Engineer: Which surface does the binder cover on this target, a DUF3224 domain-containing protein from Glaciecola sp.?
Target sequence: MNEFTITGWDESTHKEQDNIKLSHASVTQSYVGILEGAAEISYQMVYTDKTKASYIGTERFEGTIDGRVGSVMFVHRGTYANGKVTSNFEVVPDTGTGELKGILGKGKFASGESQSVSYTFDYDL
Starting binder: HETVKIEPVIVDGEKLVRLRHRKDGITRIFRFNLDGENVSPLDDPDLIARYRFVILIIVEAMKR

Predicted structure:
């Protein structure tokens, strides 16, 4: 089962004008499944109302991918609306370390009514 | 200037999720139990709705 959980969320607003809010979130996450380990993520969030946002982010994952030990960077692009998240992410080329050196890949996650978030990740080594 | 910090906490042996909101020098603390329910004396439905996804994901992590 491929899931992640949030272990910390720290957000600050940079600017707010005409109900549009730009903020930065520093987030920590934990992964189980194909990815096993922890990550630190930096999101830039654009809120267009109280419950809707678009975001981009960079993530540093450290742990194992299919049992291979290392670290890797991802970039994220996604949306949040009315309690639901939809996101795409991909490996930043040349950021894999250790047994992950040379990794490329893409993934997705979307939340439904569940409290955990399922992800997919398709990679090539 | 506005900040929000959301994290797991343990208060008197009870696992909770704490949301700390700070704006214009005023700090408000909201606490949520493992059912995702606000158990603080404060309420702010719009703020809670904005971070409901984050609150519930952290609740799920604490159940494990």
């Amino acid at each position: 089962m491929n899931e992640f959980t949030i272990t910390g969320w720290d957000e600050s607003t940079h600017k707010e004008q005409d109900n549009i809010k730009l903020s930065h979130a520093s987030v920590t996450q934990s992964y189980v499944g194909i990815l096993e380990g922890a990550a630190e993520i930096s999101y830039q969030m654009v809120y267009t109302d109280k419950t809707k946002a678009s975001y981009i982010g960079t993530e540093r994952f450290e742990g194992t991918i299919d049992g291979r030990v290392g670290s890797v960077m991802f970039v994220h692009r996604g949306t949040y609306a009315n309690g639901k998240v939809t996101s795409n992410f991909e490996v930043v080329p040349d950021t894999g370390t250790g047994e992950l050196k040379g990794i490329l890949g893409k993934g997705k996650f979307a939340s439904g009514e569940s409290q955990s978030v399922s992800y997919t990740f398709d990679y090539d080594l | 200037h506005e900040t929000v910090k959301i994290e797991p906490v343990i208060v008197d042996g009870e696992k909770l999720v704490r949301l700390r909101h700070r704006k214009d020098g005023i700090t408000r603390i909201f606490r949520f139990n493992l059912d995702g329910e606000n158990v603080s004396p404060l309420d702010d439905p719009d703020l809670i709705a904005r971070y409901r996804f984050v609150i519930l994901i952290i609740v799920e992590a604490m159940k494990r």

Analyst: It covers the target's N-terminal strand region and the adjoining face. The binder's first strand pairs with the backbone at target W9, E11 and T13, while its helix lies across target I6, W9, Y80, V85 and the loop from Q115 to V117. These complexes are computer models, and every binding outcome is a prediction from them, not a measurement.

Engineer: Binder A49, in the helix, makes a backbone hydrogen bond to target Y80. What does A49->S do?

Analyst: Predicted binding is essentially unchanged. Serine keeps that bond, which needs no particular side chain, though the helix loses some packing on the target's Q115 loop. The starting design remains the current lead.

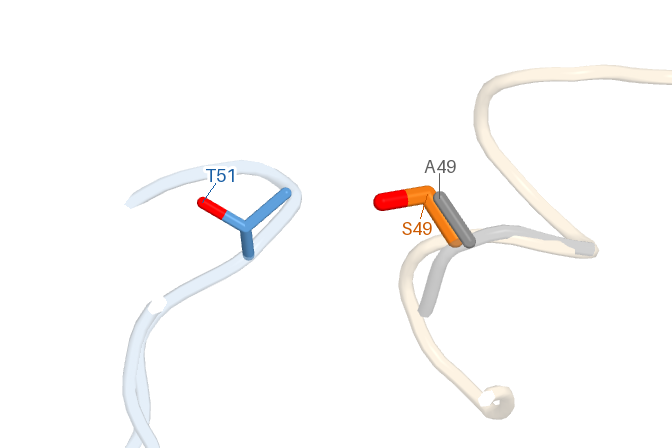
A49->S near target T51, with the old side chain gray, the new one orange and target residues blue. Dashes in these pictures mark polar contacts in a single prediction; the text counts only contacts that most of the models share.

Engineer: Farther along the helix, A61 rests against target T5. How about A61->V?

Analyst: It is predicted to be tolerated. Valine touches the same threonine, so the extra bulk appears to fit without adding anything useful.

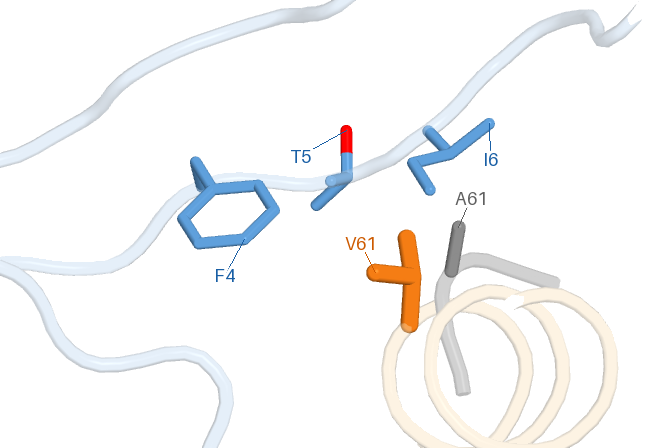
A61->V beside target F4, T5 and I6.

Engineer: Helix residue R50 contacts target Y47 and K50, hydrogen-bonds to Y80 and the K50 backbone, and sits near the positive K21. And R50->Q?

Analyst: The mutant ranks about the same. Glutamine keeps the packing and the Y80 bond. It removes the like-charge pairing but also the bond to target K50, and these effects may cancel.

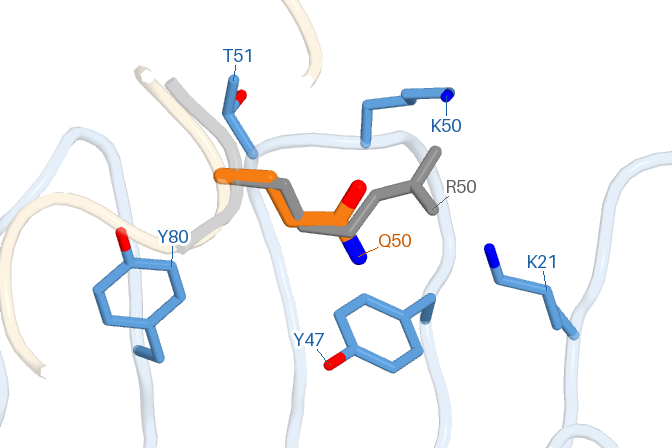
R50->Q with target K21, Y47, K50, T51 and Y80.

Engineer: The binder's I6, in its first strand, pairs with the backbone of target W9 and packs against that residue. What follows from I6->Q?

Analyst: Predicted binding is far weaker. The model cannot place this mutant reliably, so its contacts are unknown. A polar amide is probably a poor replacement for hydrophobic packing on tryptophan.

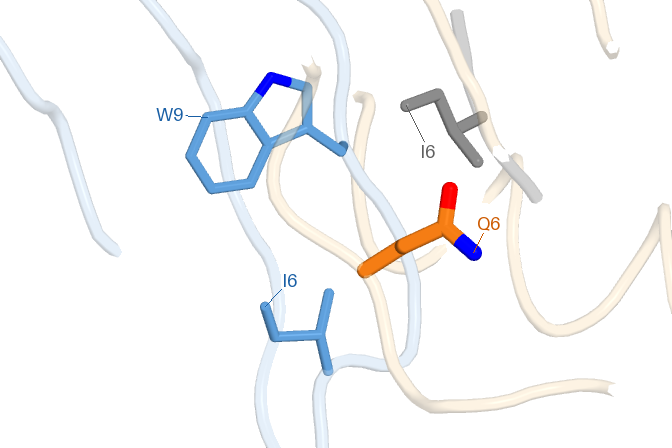
I6->Q overlaid on the earlier design's pose, with target I6 and W9.

Engineer: Does the smaller I6->S, at that same W9 contact, behave differently?

Analyst: It also ranks worse, though less severely, and its placement is again uncertain. Serine offers little nonpolar surface, and isoleucine's preference for strands may be missed too.

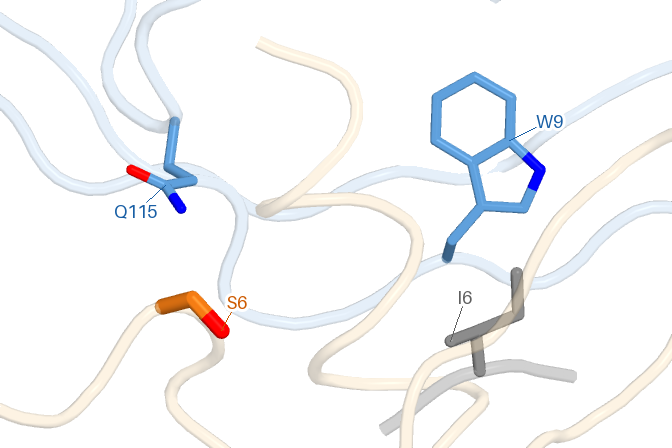
I6->S overlaid on the earlier design's pose, with target W9 and Q115.

Engineer: Back to binder A49 and its backbone bond to target Y80: what about A49->Y?

Analyst: The ranking hardly moves. Tyrosine reaches target T51 and N82, while the Y80 bond disappears. This position seems to have room for either a small or a large side chain.

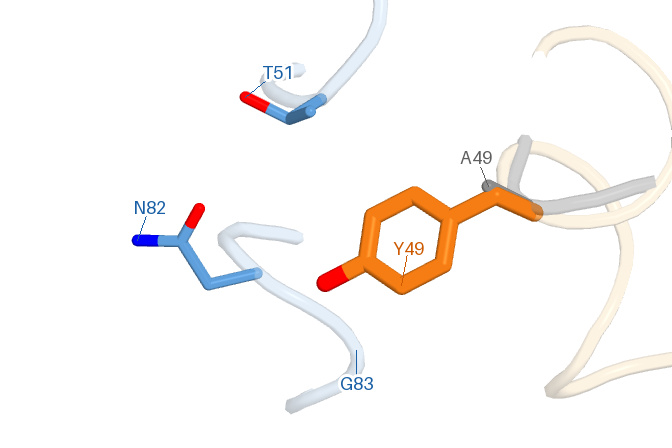
A49->Y near target T51, N82 and G83.

Engineer: R50->K retains the binder's positive charge beside target K21, Y47 and K50. How does it fare?

Analyst: It is predicted to bind about as well. Lysine keeps the Y47 packing, the Y80 bond and the like charge near K21, but loses touch with target K50. Arginine's particular contacts look dispensable.

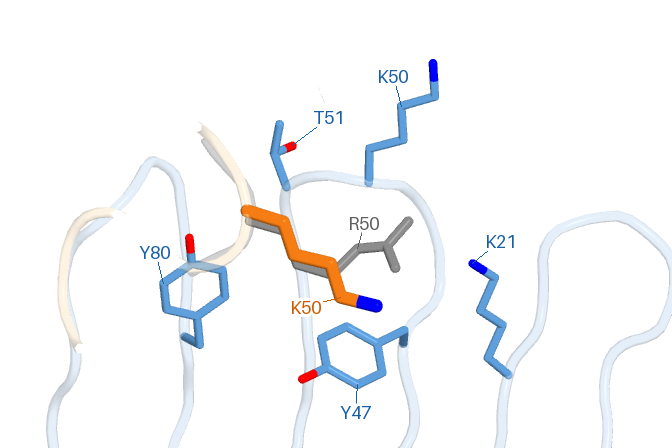
R50->K with target K21, Y47, K50, T51 and Y80.

Engineer: And I6->E, putting a charge where the binder's isoleucine meets target W9?

Analyst: That is predicted to be severely damaging, and no dependable binding arrangement emerges. Burying a carboxylate would be costly, but the simplest inference from glutamine, serine and glutamate together is that this position needs hydrophobic bulk.

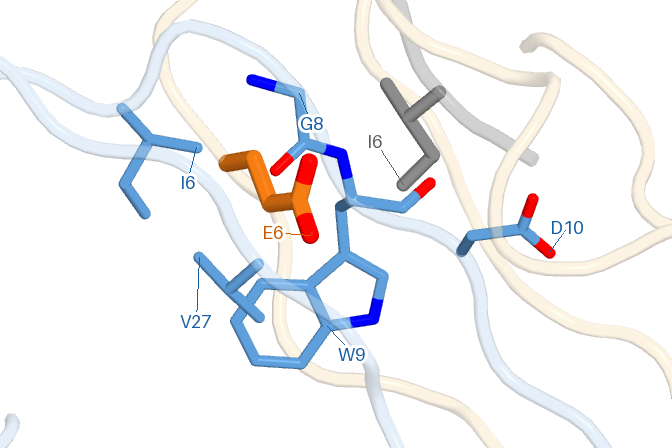
I6->E overlaid on the earlier design's pose, with target I6, G8, W9, D10 and V27.

Engineer: Binder E2 pairs with the backbone of target T13 and forms a salt bridge with K21, close to the negative E16. What does E2->M change?

Analyst: Very little in predicted binding. Methionine preserves the strand pairing and packs on T13. Losing an attraction and a repulsion together may leave the balance intact.

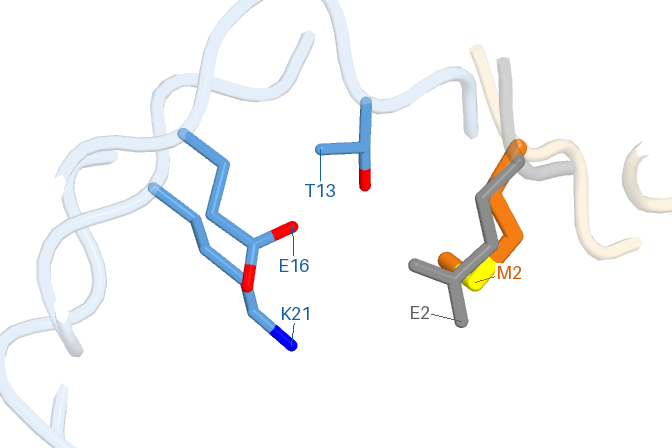
E2->M with target T13, E16 and K21.

Engineer: In the helix, V54 sits against target I6 and W9. What happens with V54->W?

Analyst: The mutant is predicted to bind worse. Tryptophan still touches both residues, so the contacts alone don't explain it. Its large ring may fit awkwardly in the space valine occupies.

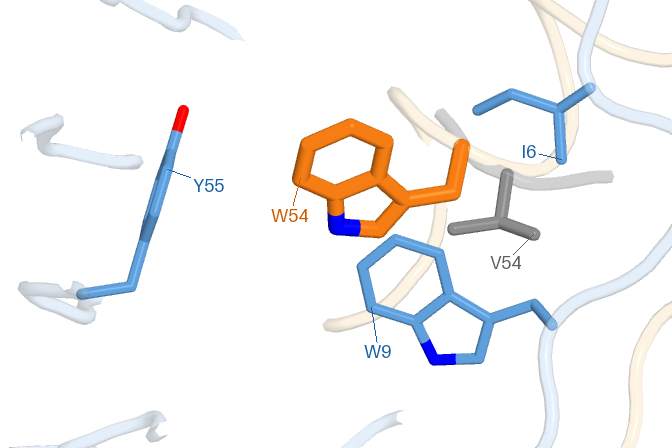
V54->W with target I6, W9 and Y55.

Engineer: E60, late in the binder's helix, leans on target Q115. What about reversing its charge with E60->R?

Analyst: Predicted binding is stronger, and this mutant becomes the current lead. Arginine keeps the Q115 contact, adds S116 and forms a salt bridge with target E3. A long, positive side chain likely suits that acidic neighbor better than glutamate does.

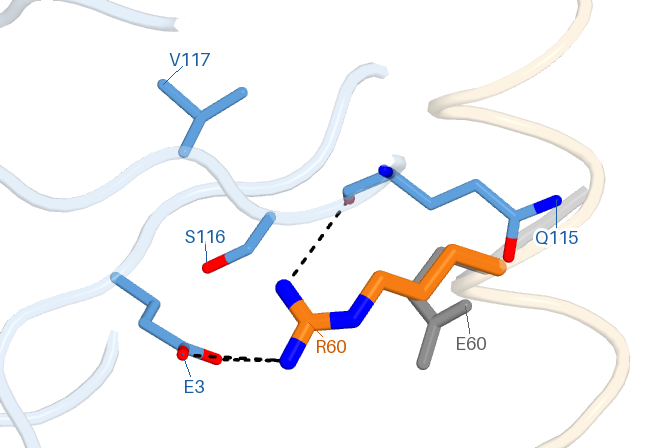
E60->R with target E3, Q115, S116 and V117.

Engineer: With R60 in place, how does V54->A affect the valine's site on target I6 and W9?

Analyst: It ranks worse than the current lead. Alanine touches W9 but no longer reaches target I6, probably leaving a gap. Binder F53 picks up contact with that isoleucine and binder K63 bonds to target Q115, while binder R64 loses its salt bridge to target E3.

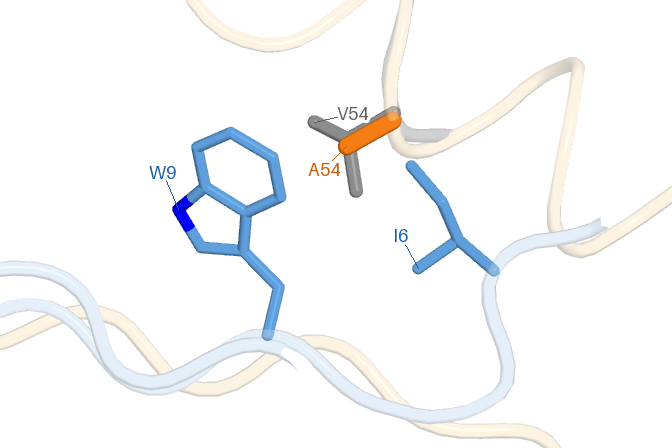
V54->A with target I6 and W9.

Engineer: V54->L puts one extra carbon into that same site. What is the prediction?

Analyst: Much weaker binding. Leucine also keeps W9 and loses target I6, although that hardly explains the size of the drop. With smaller and larger replacements all faring worse, the site seems to favor valine's compact shape, branched close to the backbone.

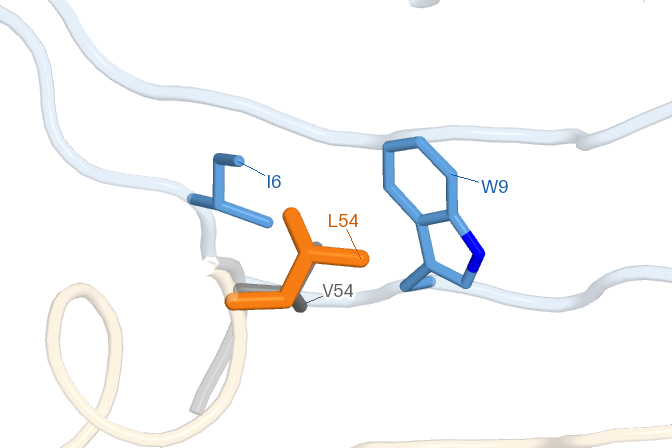
V54->L with target I6 and W9.

Engineer: In the current lead, helix residue I57 contacts target T5, I6, Q115 and V117. What does I57->Y do?

Analyst: It is predicted to be tolerated, without a gain. Tyrosine packs against target F4, I6, S111 and V117 and hydrogen-bonds to the S116 backbone. Losses elsewhere, including the salt bridge from binder R64 to target E3, may offset these contacts.

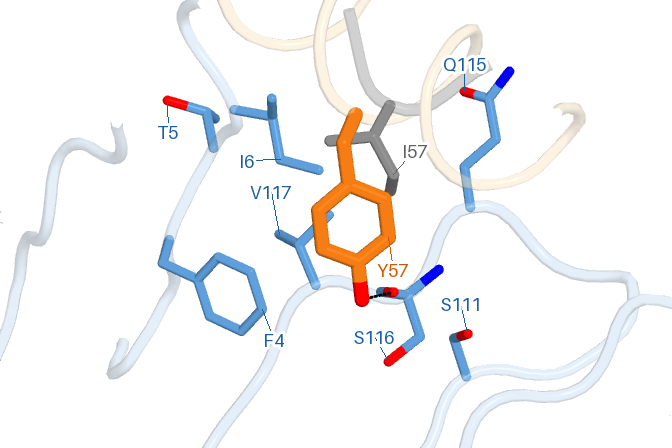
I57->Y with target F4, T5, I6, S111, Q115, S116 and V117.

Engineer: And I57->N, replacing the same nonpolar contacts with a small amide?

Analyst: This substitution is predicted to be advantageous, and it joins R60 in the current lead. Asparagine gives up target Q115 and V117, keeps T5 and I6, and hydrogen-bonds to the backbone of F4 and I6. Binder F53 also gains contact with target F4. The amide likely satisfies exposed backbone groups on the strand edge, which isoleucine's side chain cannot do.

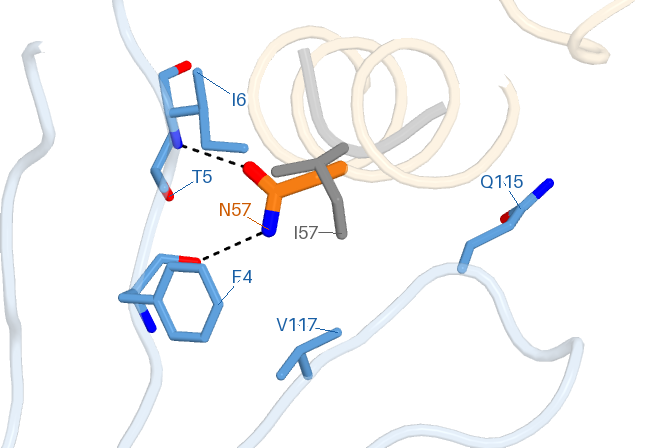
I57->N with target F4, T5, I6, Q115 and V117.

Engineer: V59, in the binder's helix, has no lasting contact with the target. What about V59->I?

Analyst: It ranks level with the current lead, and isoleucine stays clear of the target too. Binder N57 trades its bond to target F4 for one to the Q115 backbone, suggesting some freedom in its choice of partner.

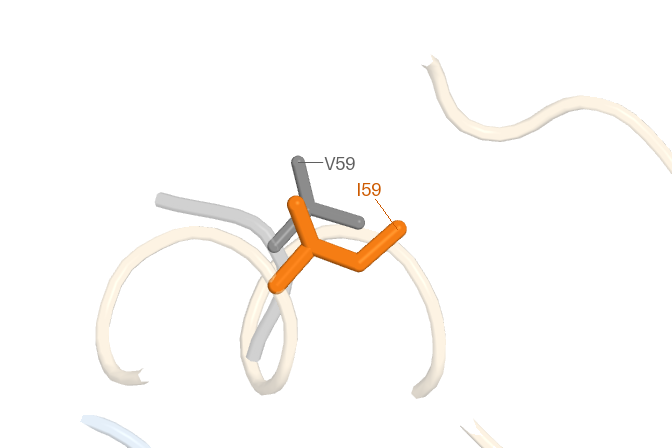
V59->I, with no target residue near enough to draw.

Engineer: R18, in the binder's second strand, also lacks a persistent target contact. Does R18->E matter?

Analyst: Predicted binding stays about the same. Glutamate makes no stable contact either, which probably explains why the charge reversal is tolerated, although binder F53 and R64 lose their contacts with target F4 and E3, respectively.

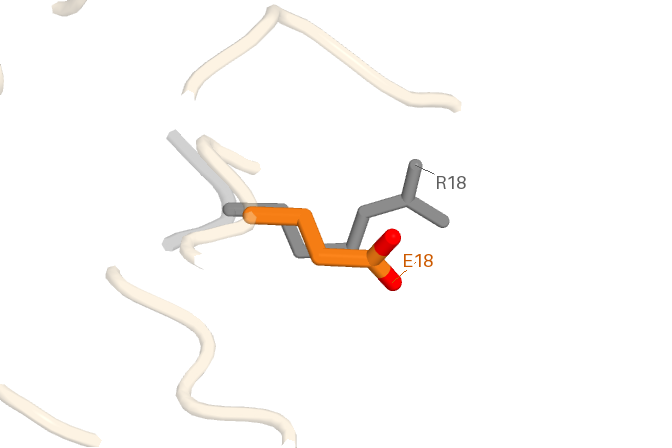
R18->E, with no target residue near enough to draw.

Engineer: P8, in the binder's first strand, only grazes target T7. How does P8->A turn out?

Analyst: It is predicted to bind worse. Alanine has no consistent target contact, but losing so light a touch is a thin explanation. Proline restricts the backbone and may help hold the pairing strand in shape.

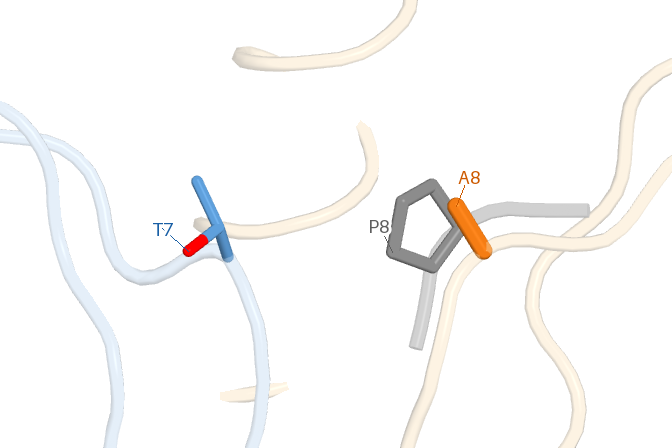
P8->A near target T7.

Engineer: Which design comes out best overall?

Analyst: The one carrying I57->N/E60->R. It ranks far better than the start, and its interface is modeled with confidence.
Its sequence is: HETVKIEPVIVDGEKLVRLRHRKDGITRIFRFNLDGENVSPLDDPDLIARYRFVILNIVRAMKR

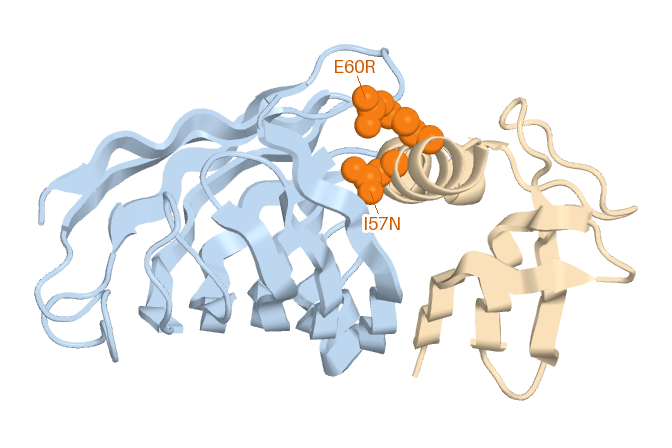
The whole final complex, with the target pale blue, the binder pale orange and the side chains of I57->N/E60->R as orange spheres.

Engineer: So what does this target want from a binder?

Analyst: The predictions favor a strand that pairs with target W9, E11 and T13, alongside a closely fitted helix. Binder position 6 needs a hydrophobic side chain such as isoleucine against target W9, and position 54 favors valine against target I6 and W9. Binder F53 supplies broad aromatic packing on target F4, Y80, V85, S111 and V117, though no mutant tests it.

Beside that core, the models favor asparagine at binder position 57 to bond with the target's backbone, and arginine at 60 to meet target E3. Binder positions 2, 18, 49, 50, 59 and 61 accept the substitutions examined with no predicted benefit. The changes to avoid, by these predictions, are polar or charged residues at binder position 6, a different size or shape at 54, and loss of the proline at 8.